Side-chain changes in a minibinder against a four helix bundle protein

The target is a four helix bundle protein from Candidatus Levybacteria, possibly a single domain of it: MNDKGLIDKPQDIAERVFIFVTRVLKMTTQLPRNSINMVLINQIIRSATSIGANIEEARGAHTKTDFTYGMNLAKKEARETCYWLRLIINTNYQLENRLKNLLQENEEIIKILTTIVKSSKTRIFSS

The starting binder has 69 residues: MLTREQQFEFAGRYVVELLRARGAGSDDDESREQAARTAIRLLREFFGASDDDIREFLRELPDLIRRFQ

A model of the two together, with the target as the first chain:
């Protein structure tokens, strides 16, 4: 059975973040190559790729504690990415409309990761 | 549209971040191989890299790791 193509964003947080990071990478190629933007580009690429990296490591975790730790690191990097993205928007105001959806997706990813971290902390064994 | 060079740089940075996420600067063969597999998936699935592109990426990967460490 063939895939029918995606109309909505993926529900799997790892795949959703992967797509988000590729959108961040594409966005950075569209920025003017001045000294300020070069600093911001380097920072956001590092932090955005780190979100995905931490999710990948967390998915391979053998314990709940390691899973929670990795997801919490991913959340931290998602918040940092959001900070760099806001600075990019403030420094490149002509791109604000194009970057609004990217900023909104970043915020949604933070919300999802926050929920995952809270959920993994409160799990208890049933008897 | 990312150039091949930009795609390799991003994939290499992804390897570095995967190695960092493992909780050490330790650089063993298994960790590098697993990180490389994830980066290859990025190149193929999101950038459409050919097998020749992947072979070239793997040849450049040690230099990319040094650059972004």
């Amino acid at each position: 059975m063939n895939d029918k193509g995606l109309i909505d964003k993926p529900q799997d947080i790892a795949e959703r973040v992967f797509i988000f990071v590729t959108r961040v990478l594409k966005m950075t190629t569209q920025l003017p190559r001045n000294s300020i933007n070069m600093v911001l580009i380097n920072q956001i690429i590092r932090s955005a790729t780190s979100i995905g990296a931490n999710i990948e490591e967390a998915r391979g975790a053998h314990t709940k504690t390691d899973f929670t730790y990795g997801m919490n690191l991913a959340k931290k990097e998602a918040r940092e990415t959001c900070y760099w993205l806001r600075l990019i928007i403030n420094t490149n105001y002509q791109l604000e409309n194009r970057l609004k959806n990217l900023l909104q997706e970043n915020e949604e990813i933070i919300k999802i990761l926050t929920t995952i971290v809270k959920s993994s902390k409160t799990r208890i064994f049933s008897s | 549209m990312l150039t091949r060079e930009q795609q390799f740089e991003f994939a290499g940075r992804y390897v570095v971040e995967l190695l960092r996420a493992r909780g050490a600067g330790s650089d063993d063969d298994e960790s590098r191989e697993q990180a490389a597999r994830t980066a290859i998936r990025l190149l193929r699935e999101f950038f459409g890299a050919s097998d020749d592109d992947i072979r070239e990426f793997l040849r450049e990967l040690p230099d990319l790791i040094r650059r972004f460490q």

The site is mostly helical. One stretch of the target presents Glu15, Phe18, Ile19, Thr22, Leu25, Lys26 and Thr29, and another runs from Asn42 through Ile45, Thr49, Ser50 and Ala53 to Glu57. The binder covers it with its first two helices. All structures and outcomes here are predictions from a model, with no experimental testing behind them. Each variant is compared with the parent, meaning the best design so far, and changes are always in the binder.

The first variant combines E17M and L42V. Glu17, in helix 1, lies against target Thr49 and hydrogen-bonds to Ser50, while Leu42, in helix 2, rests on target Phe18. The calculation strongly disfavors the pair and finds no reliable binding pose. Losing the carboxylate or shortening the leucine could each be responsible.

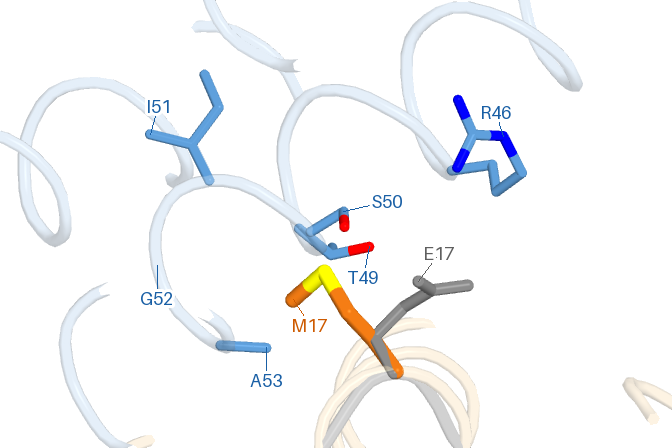
E17M overlaid on the parent's pose near target Thr49 and Ser50, with the old side chain gray, the new one orange and target residues blue. Throughout, dashed lines are the polar contacts of just the one model drawn; a bond that most other predictions lack is treated as absent in the text.

L2P alters the N-terminal loop, where Leu2 touches target Thr29. This change is favored and enters the parent. Proline keeps that contact, and the binder's Phe10 now reaches target Thr29 too, while its Leu42 picks up target Thr22. A stiffer backbone may help this end settle against the target.

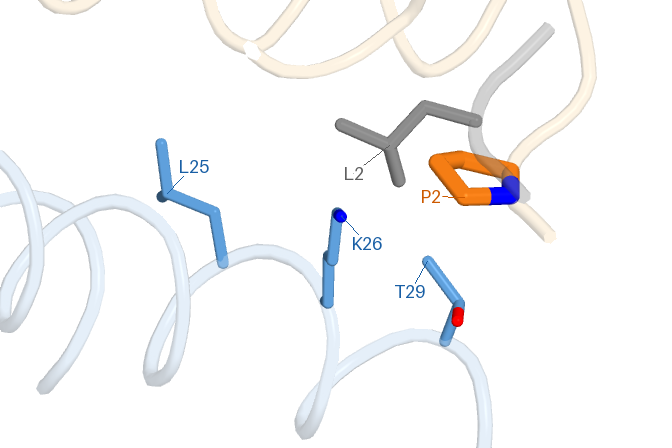
L2P with target Leu25, Lys26 and Thr29.

E17R and L18Y change neighbors in helix 1. Glu17 sits on target Thr49 and Ser50, and Leu18 on target Ala53 and Glu56. Together they are heavily disfavored, with no dependable pose. Arginine reverses a charge near target Arg46 and tyrosine adds bulk, so either could disturb the fit.

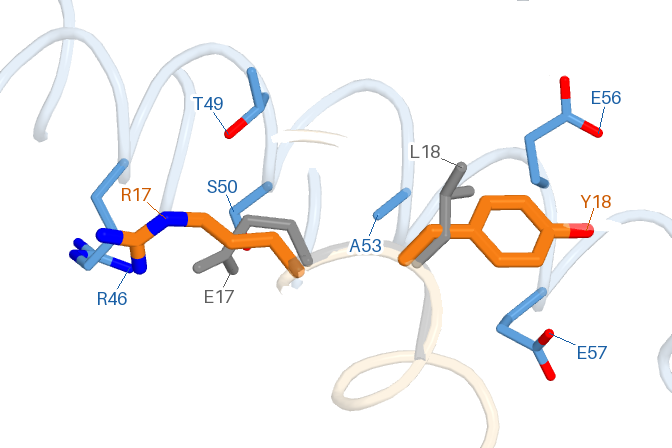
E17R and L18Y overlaid on the parent's pose, with target Arg46, Thr49, Ser50, Ala53 and Glu56.

A21N comes with T38I. Ala21, in helix 1, nestles against target Ala53 and Glu57, whereas Thr38, in helix 2, only grazes target Phe18. The variant is strongly disfavored, and the model cannot place it with confidence. Both side chains grow, and crowding seems likelier at the closely packed alanine.

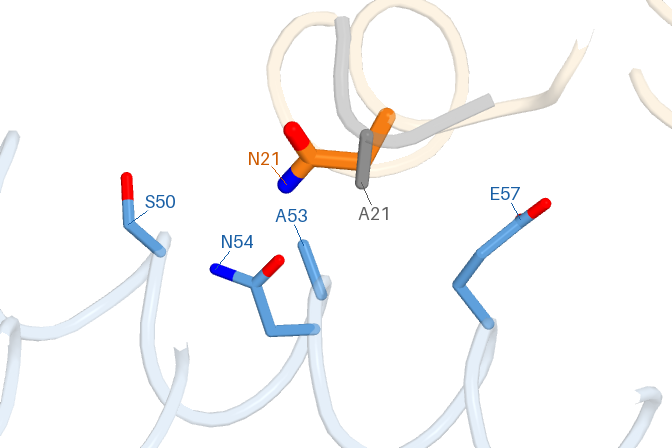
A21N with target Ser50, Ala53, Asn54 and Glu57.

R13K replaces a helix 1 arginine that hydrogen-bonds to target Asn42 and leans on Ile45. Although the charge is preserved, the calculation disfavors it by a wide margin and gives no trustworthy pose. Lysine probably cannot match the reach and hydrogen-bonding geometry of the flat guanidinium group.

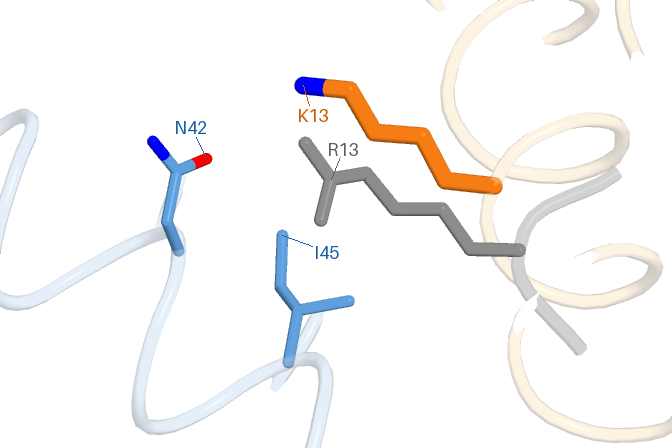
R13K with target Asn42 and Ile45.

E17V changes only the glutamate lying over target Thr49 and Ser50. It is strongly disfavored, leaving the binding mode uncertain. Since nothing else differs, position 17 matters in its own right. It may need a polar, acidic tip beside the target's hydroxyls and Arg46, which methionine and arginine also fail to supply.

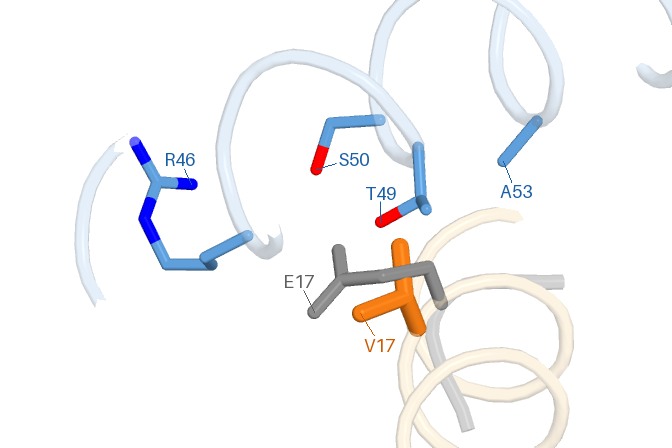
E17V with target Arg46, Thr49, Ser50 and Ala53.

R13N and R22Y replace two helix 1 arginines. Arg13 contacts target Asn42 and Ile45, and Arg22 forms a salt bridge with target Glu57. The calculation comes down heavily against this variant, with no convincing pose. Asparagine is even shorter than lysine, and tyrosine cannot form a salt bridge, but their effects are not separable here.

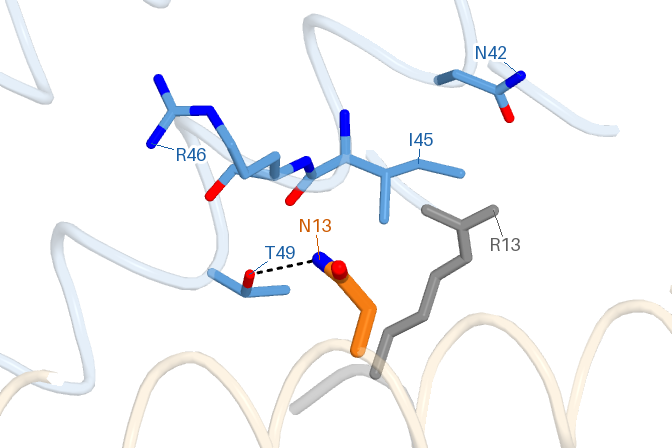
R13N with target Asn42, Ile45, Arg46 and Thr49.

F10I and Y14F act on the aromatic residues of helix 1. Phe10 covers target Leu25, Thr29 and Ile45, and Tyr14 meets target Phe18, Val21 and Thr49. This combination is strongly disfavored and yields no reliable complex. It removes a ring and a hydroxyl, and either loss might loosen the center of the interface.

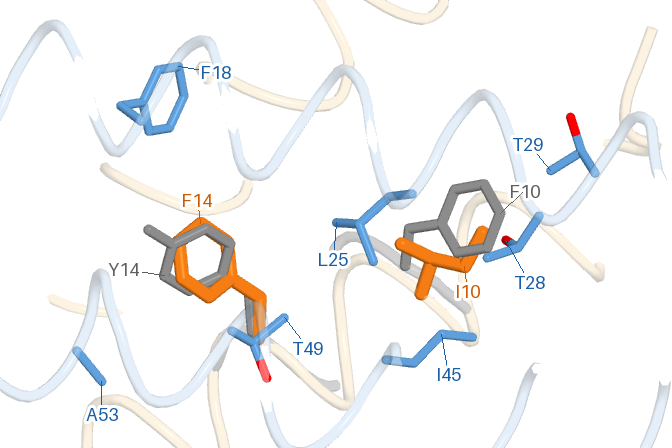
F10I and Y14F with target Phe18, Leu25, Thr29, Ile45 and Thr49.

F10I by itself tests the ring on target Leu25, Thr29 and Ile45. It is disfavored, though less severely than the pair. Isoleucine holds only target Leu25, and the binder's Glu17 trades packing on target Ser50 for a hydrogen bond. The smaller side chain apparently cannot span the patch. The milder outcome also suggests that Y14F added damage of its own.

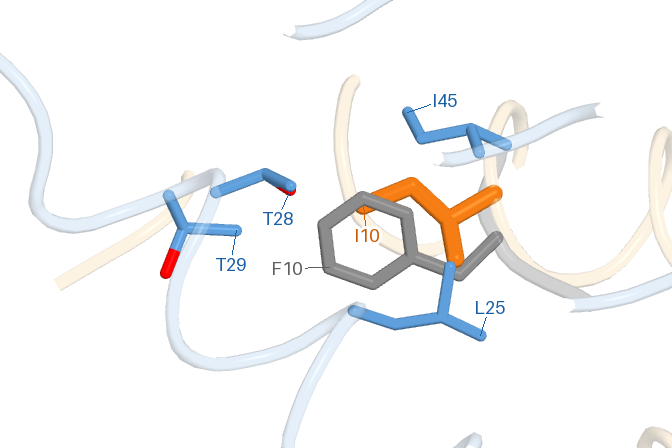
F10I with target Leu25, Thr28, Thr29 and Ile45.

Q34H and F47L both fall in helix 2. Gln34 has no consistent target contact, and Phe47 rests against target Lys26. The calculation favors this variant, so both changes are carried forward. His34 just brushes target Glu56, Leu47 touches target Lys26 only lightly, and Pro2 loses target Thr29. These contacts do not explain the gain, and neither change can be credited alone.

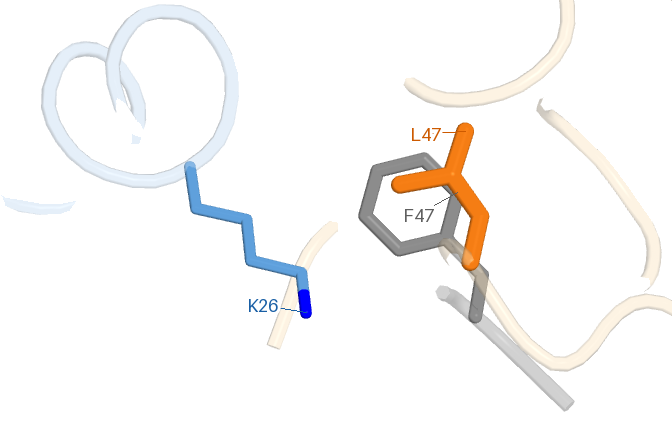
F47L with target Lys26.

A21I puts a branched hydrophobic side chain where alanine meets target Ala53, Asn54 and Glu57. The result is strongly disfavored. Isoleucine touches the same residues, while the binder's Glu17 loses its packing on target Ser50 and Pro2 regains target Thr29. The extra volume may nudge helix 1 out of position, consistent with the earlier asparagine variant.

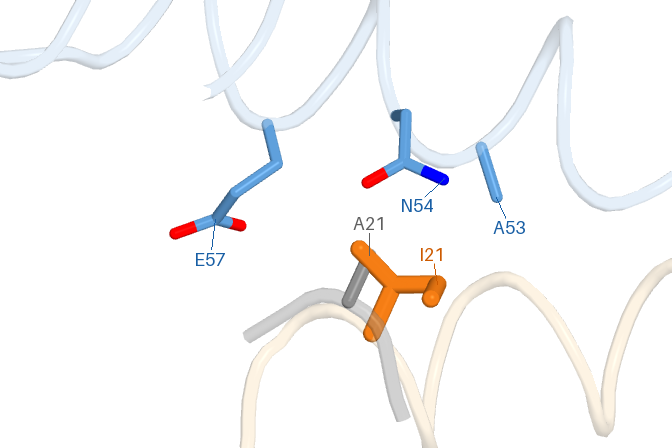
A21I with target Ala53, Asn54 and Glu57.

E9K is paired with E17R in helix 1. Glu9 makes no lasting target contact, while Glu17 lies on target Thr49 and Ser50. The double charge reversal is heavily disfavored, with no credible pose. Position 17 is the likelier cause, given the valine result, although Lys9 could contribute.

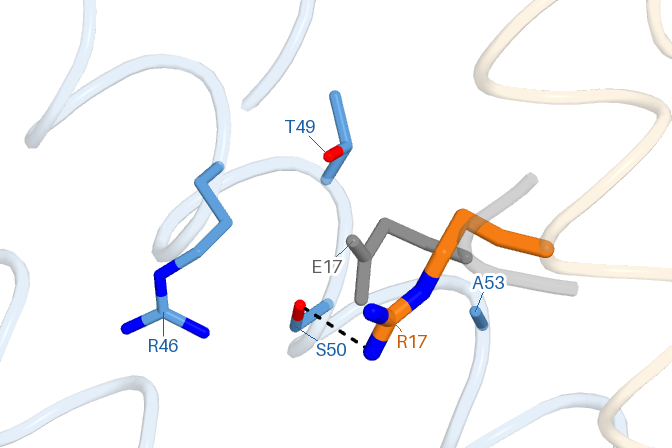
E17R with target Arg46, Thr49, Ser50 and Ala53.

A21D introduces an acid at the alanine facing target Ala53, Asn54 and Glu57. The calculation strongly disfavors it and does not settle on a pose. Repulsion from target Glu57 may play a part, but size is the simpler explanation, because variants with neutral polar, hydrophobic and acidic replacements all fare badly.

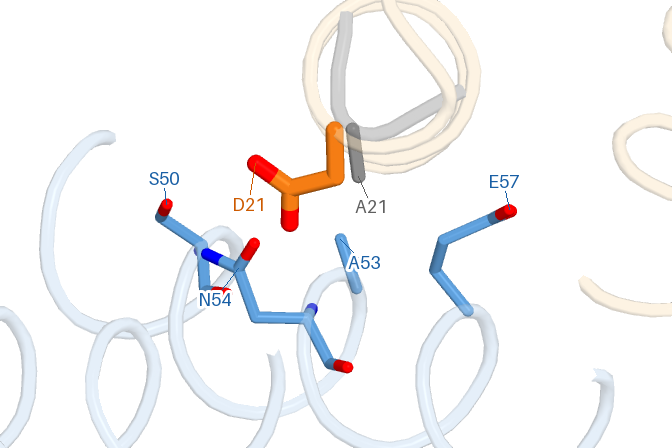
A21D overlaid on the parent's pose, with target Ser50, Ala53, Asn54 and Glu57.

T38V swaps a hydroxyl for a methyl on the helix 2 threonine that skims target Phe18. It is favored, and this variant becomes the parent. Valine's contact with the ring is still marginal, so the contacts offer little explanation. A nonpolar group of the same size may simply suit the surroundings better.

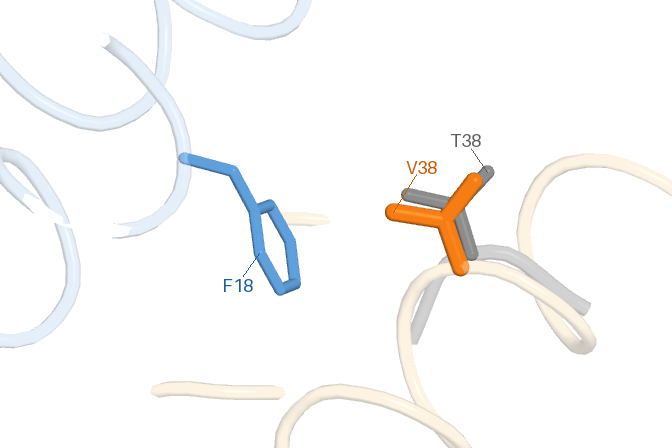
T38V with target Phe18.

Y14F and E17I each remove polarity from helix 1. Tyr14 now contacts target Phe18, Val21, Thr49 and Gly52, and Glu17 remains on target Thr49 and Ser50. The variant is disfavored by a large margin and has no well-defined pose. That fits the earlier losses at position 17, so it says little about the tyrosine hydroxyl alone.

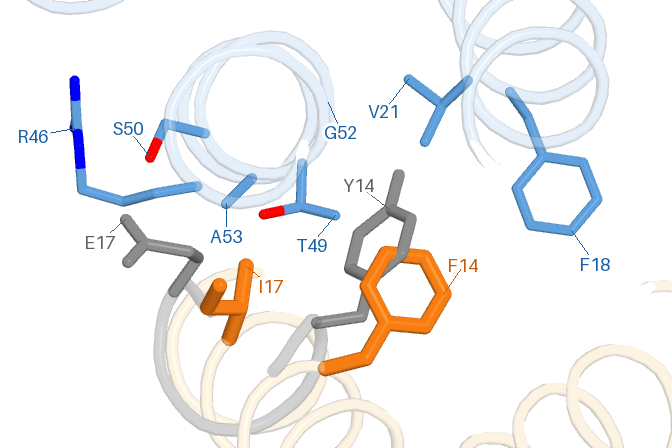
Y14F and E17I with target Phe18, Val21, Thr49, Ser50 and Gly52.

F10I returns on the updated parent, where Phe10 still spans target Leu25, Thr29 and Ile45. Again the calculation disfavors it. Isoleucine keeps only target Leu25, and Glu17 makes the same switch at target Ser50. The binder's Ala21 also loses target Asn54, and its Phe46 loses target Ile19. The ring therefore seems to help seat the wider interface.

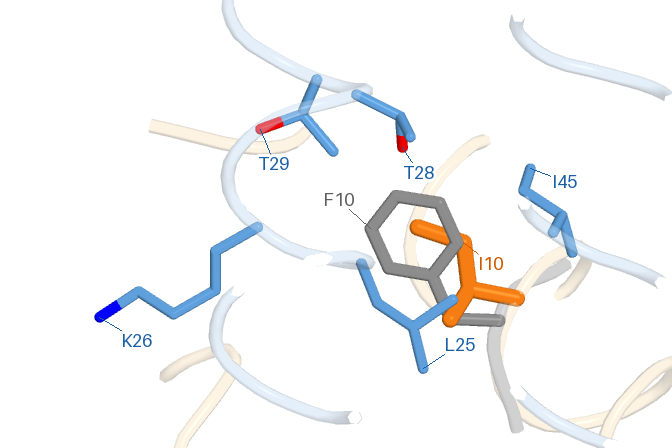
F10I with target Leu25, Lys26, Thr29 and Ile45.

The best design overall carries L2P, Q34H, T38V and F47L. It is strongly favored over the start, and its interface is predicted with confidence: MPTREQQFEFAGRYVVELLRARGAGSDDDESREHAARVAIRLLREFLGASDDDIREFLRELPDLIRRFQ

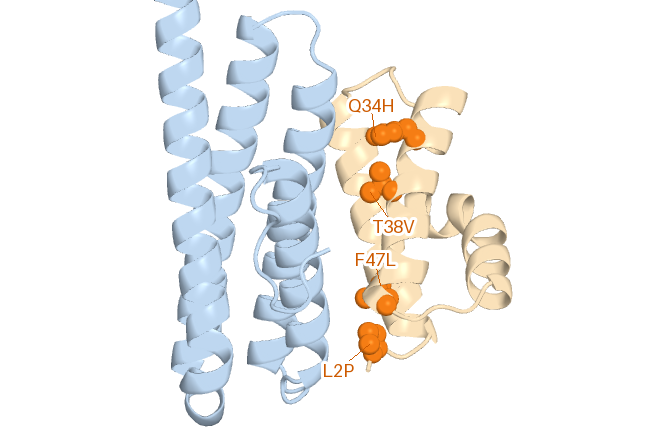
The final complex, with the target pale blue, the binder pale orange and side chains that differ from the start as orange spheres.

For this target, the predictions favor keeping the contact face of binder helix 1 intact. Position 10 wants an aromatic ring across target Leu25, Thr29 and Ile45. Position 13 wants arginine to reach target Asn42, position 17 glutamate over target Thr49 and Ser50, and position 21 something as small as alanine against target Ala53, Asn54 and Glu57. Tyr14, Leu18 and Arg22 are best retained too, although they were changed only in combinations.

In the final model, helix 2 adds hydrophobic cover, with Leu42 and Phe46 on target Phe18 and Thr22. Arg41 forms a salt bridge to target Glu15, and the Phe46 backbone hydrogen-bonds to target Lys26, but neither binder residue was varied. The predicted gains come at the margins, from Pro2, Val38, and His34 together with Leu47. The calculation argues against enlarging Ala21, making position 17 hydrophobic or positive, and assuming that lysine can stand in for Arg13 or isoleucine for Phe10.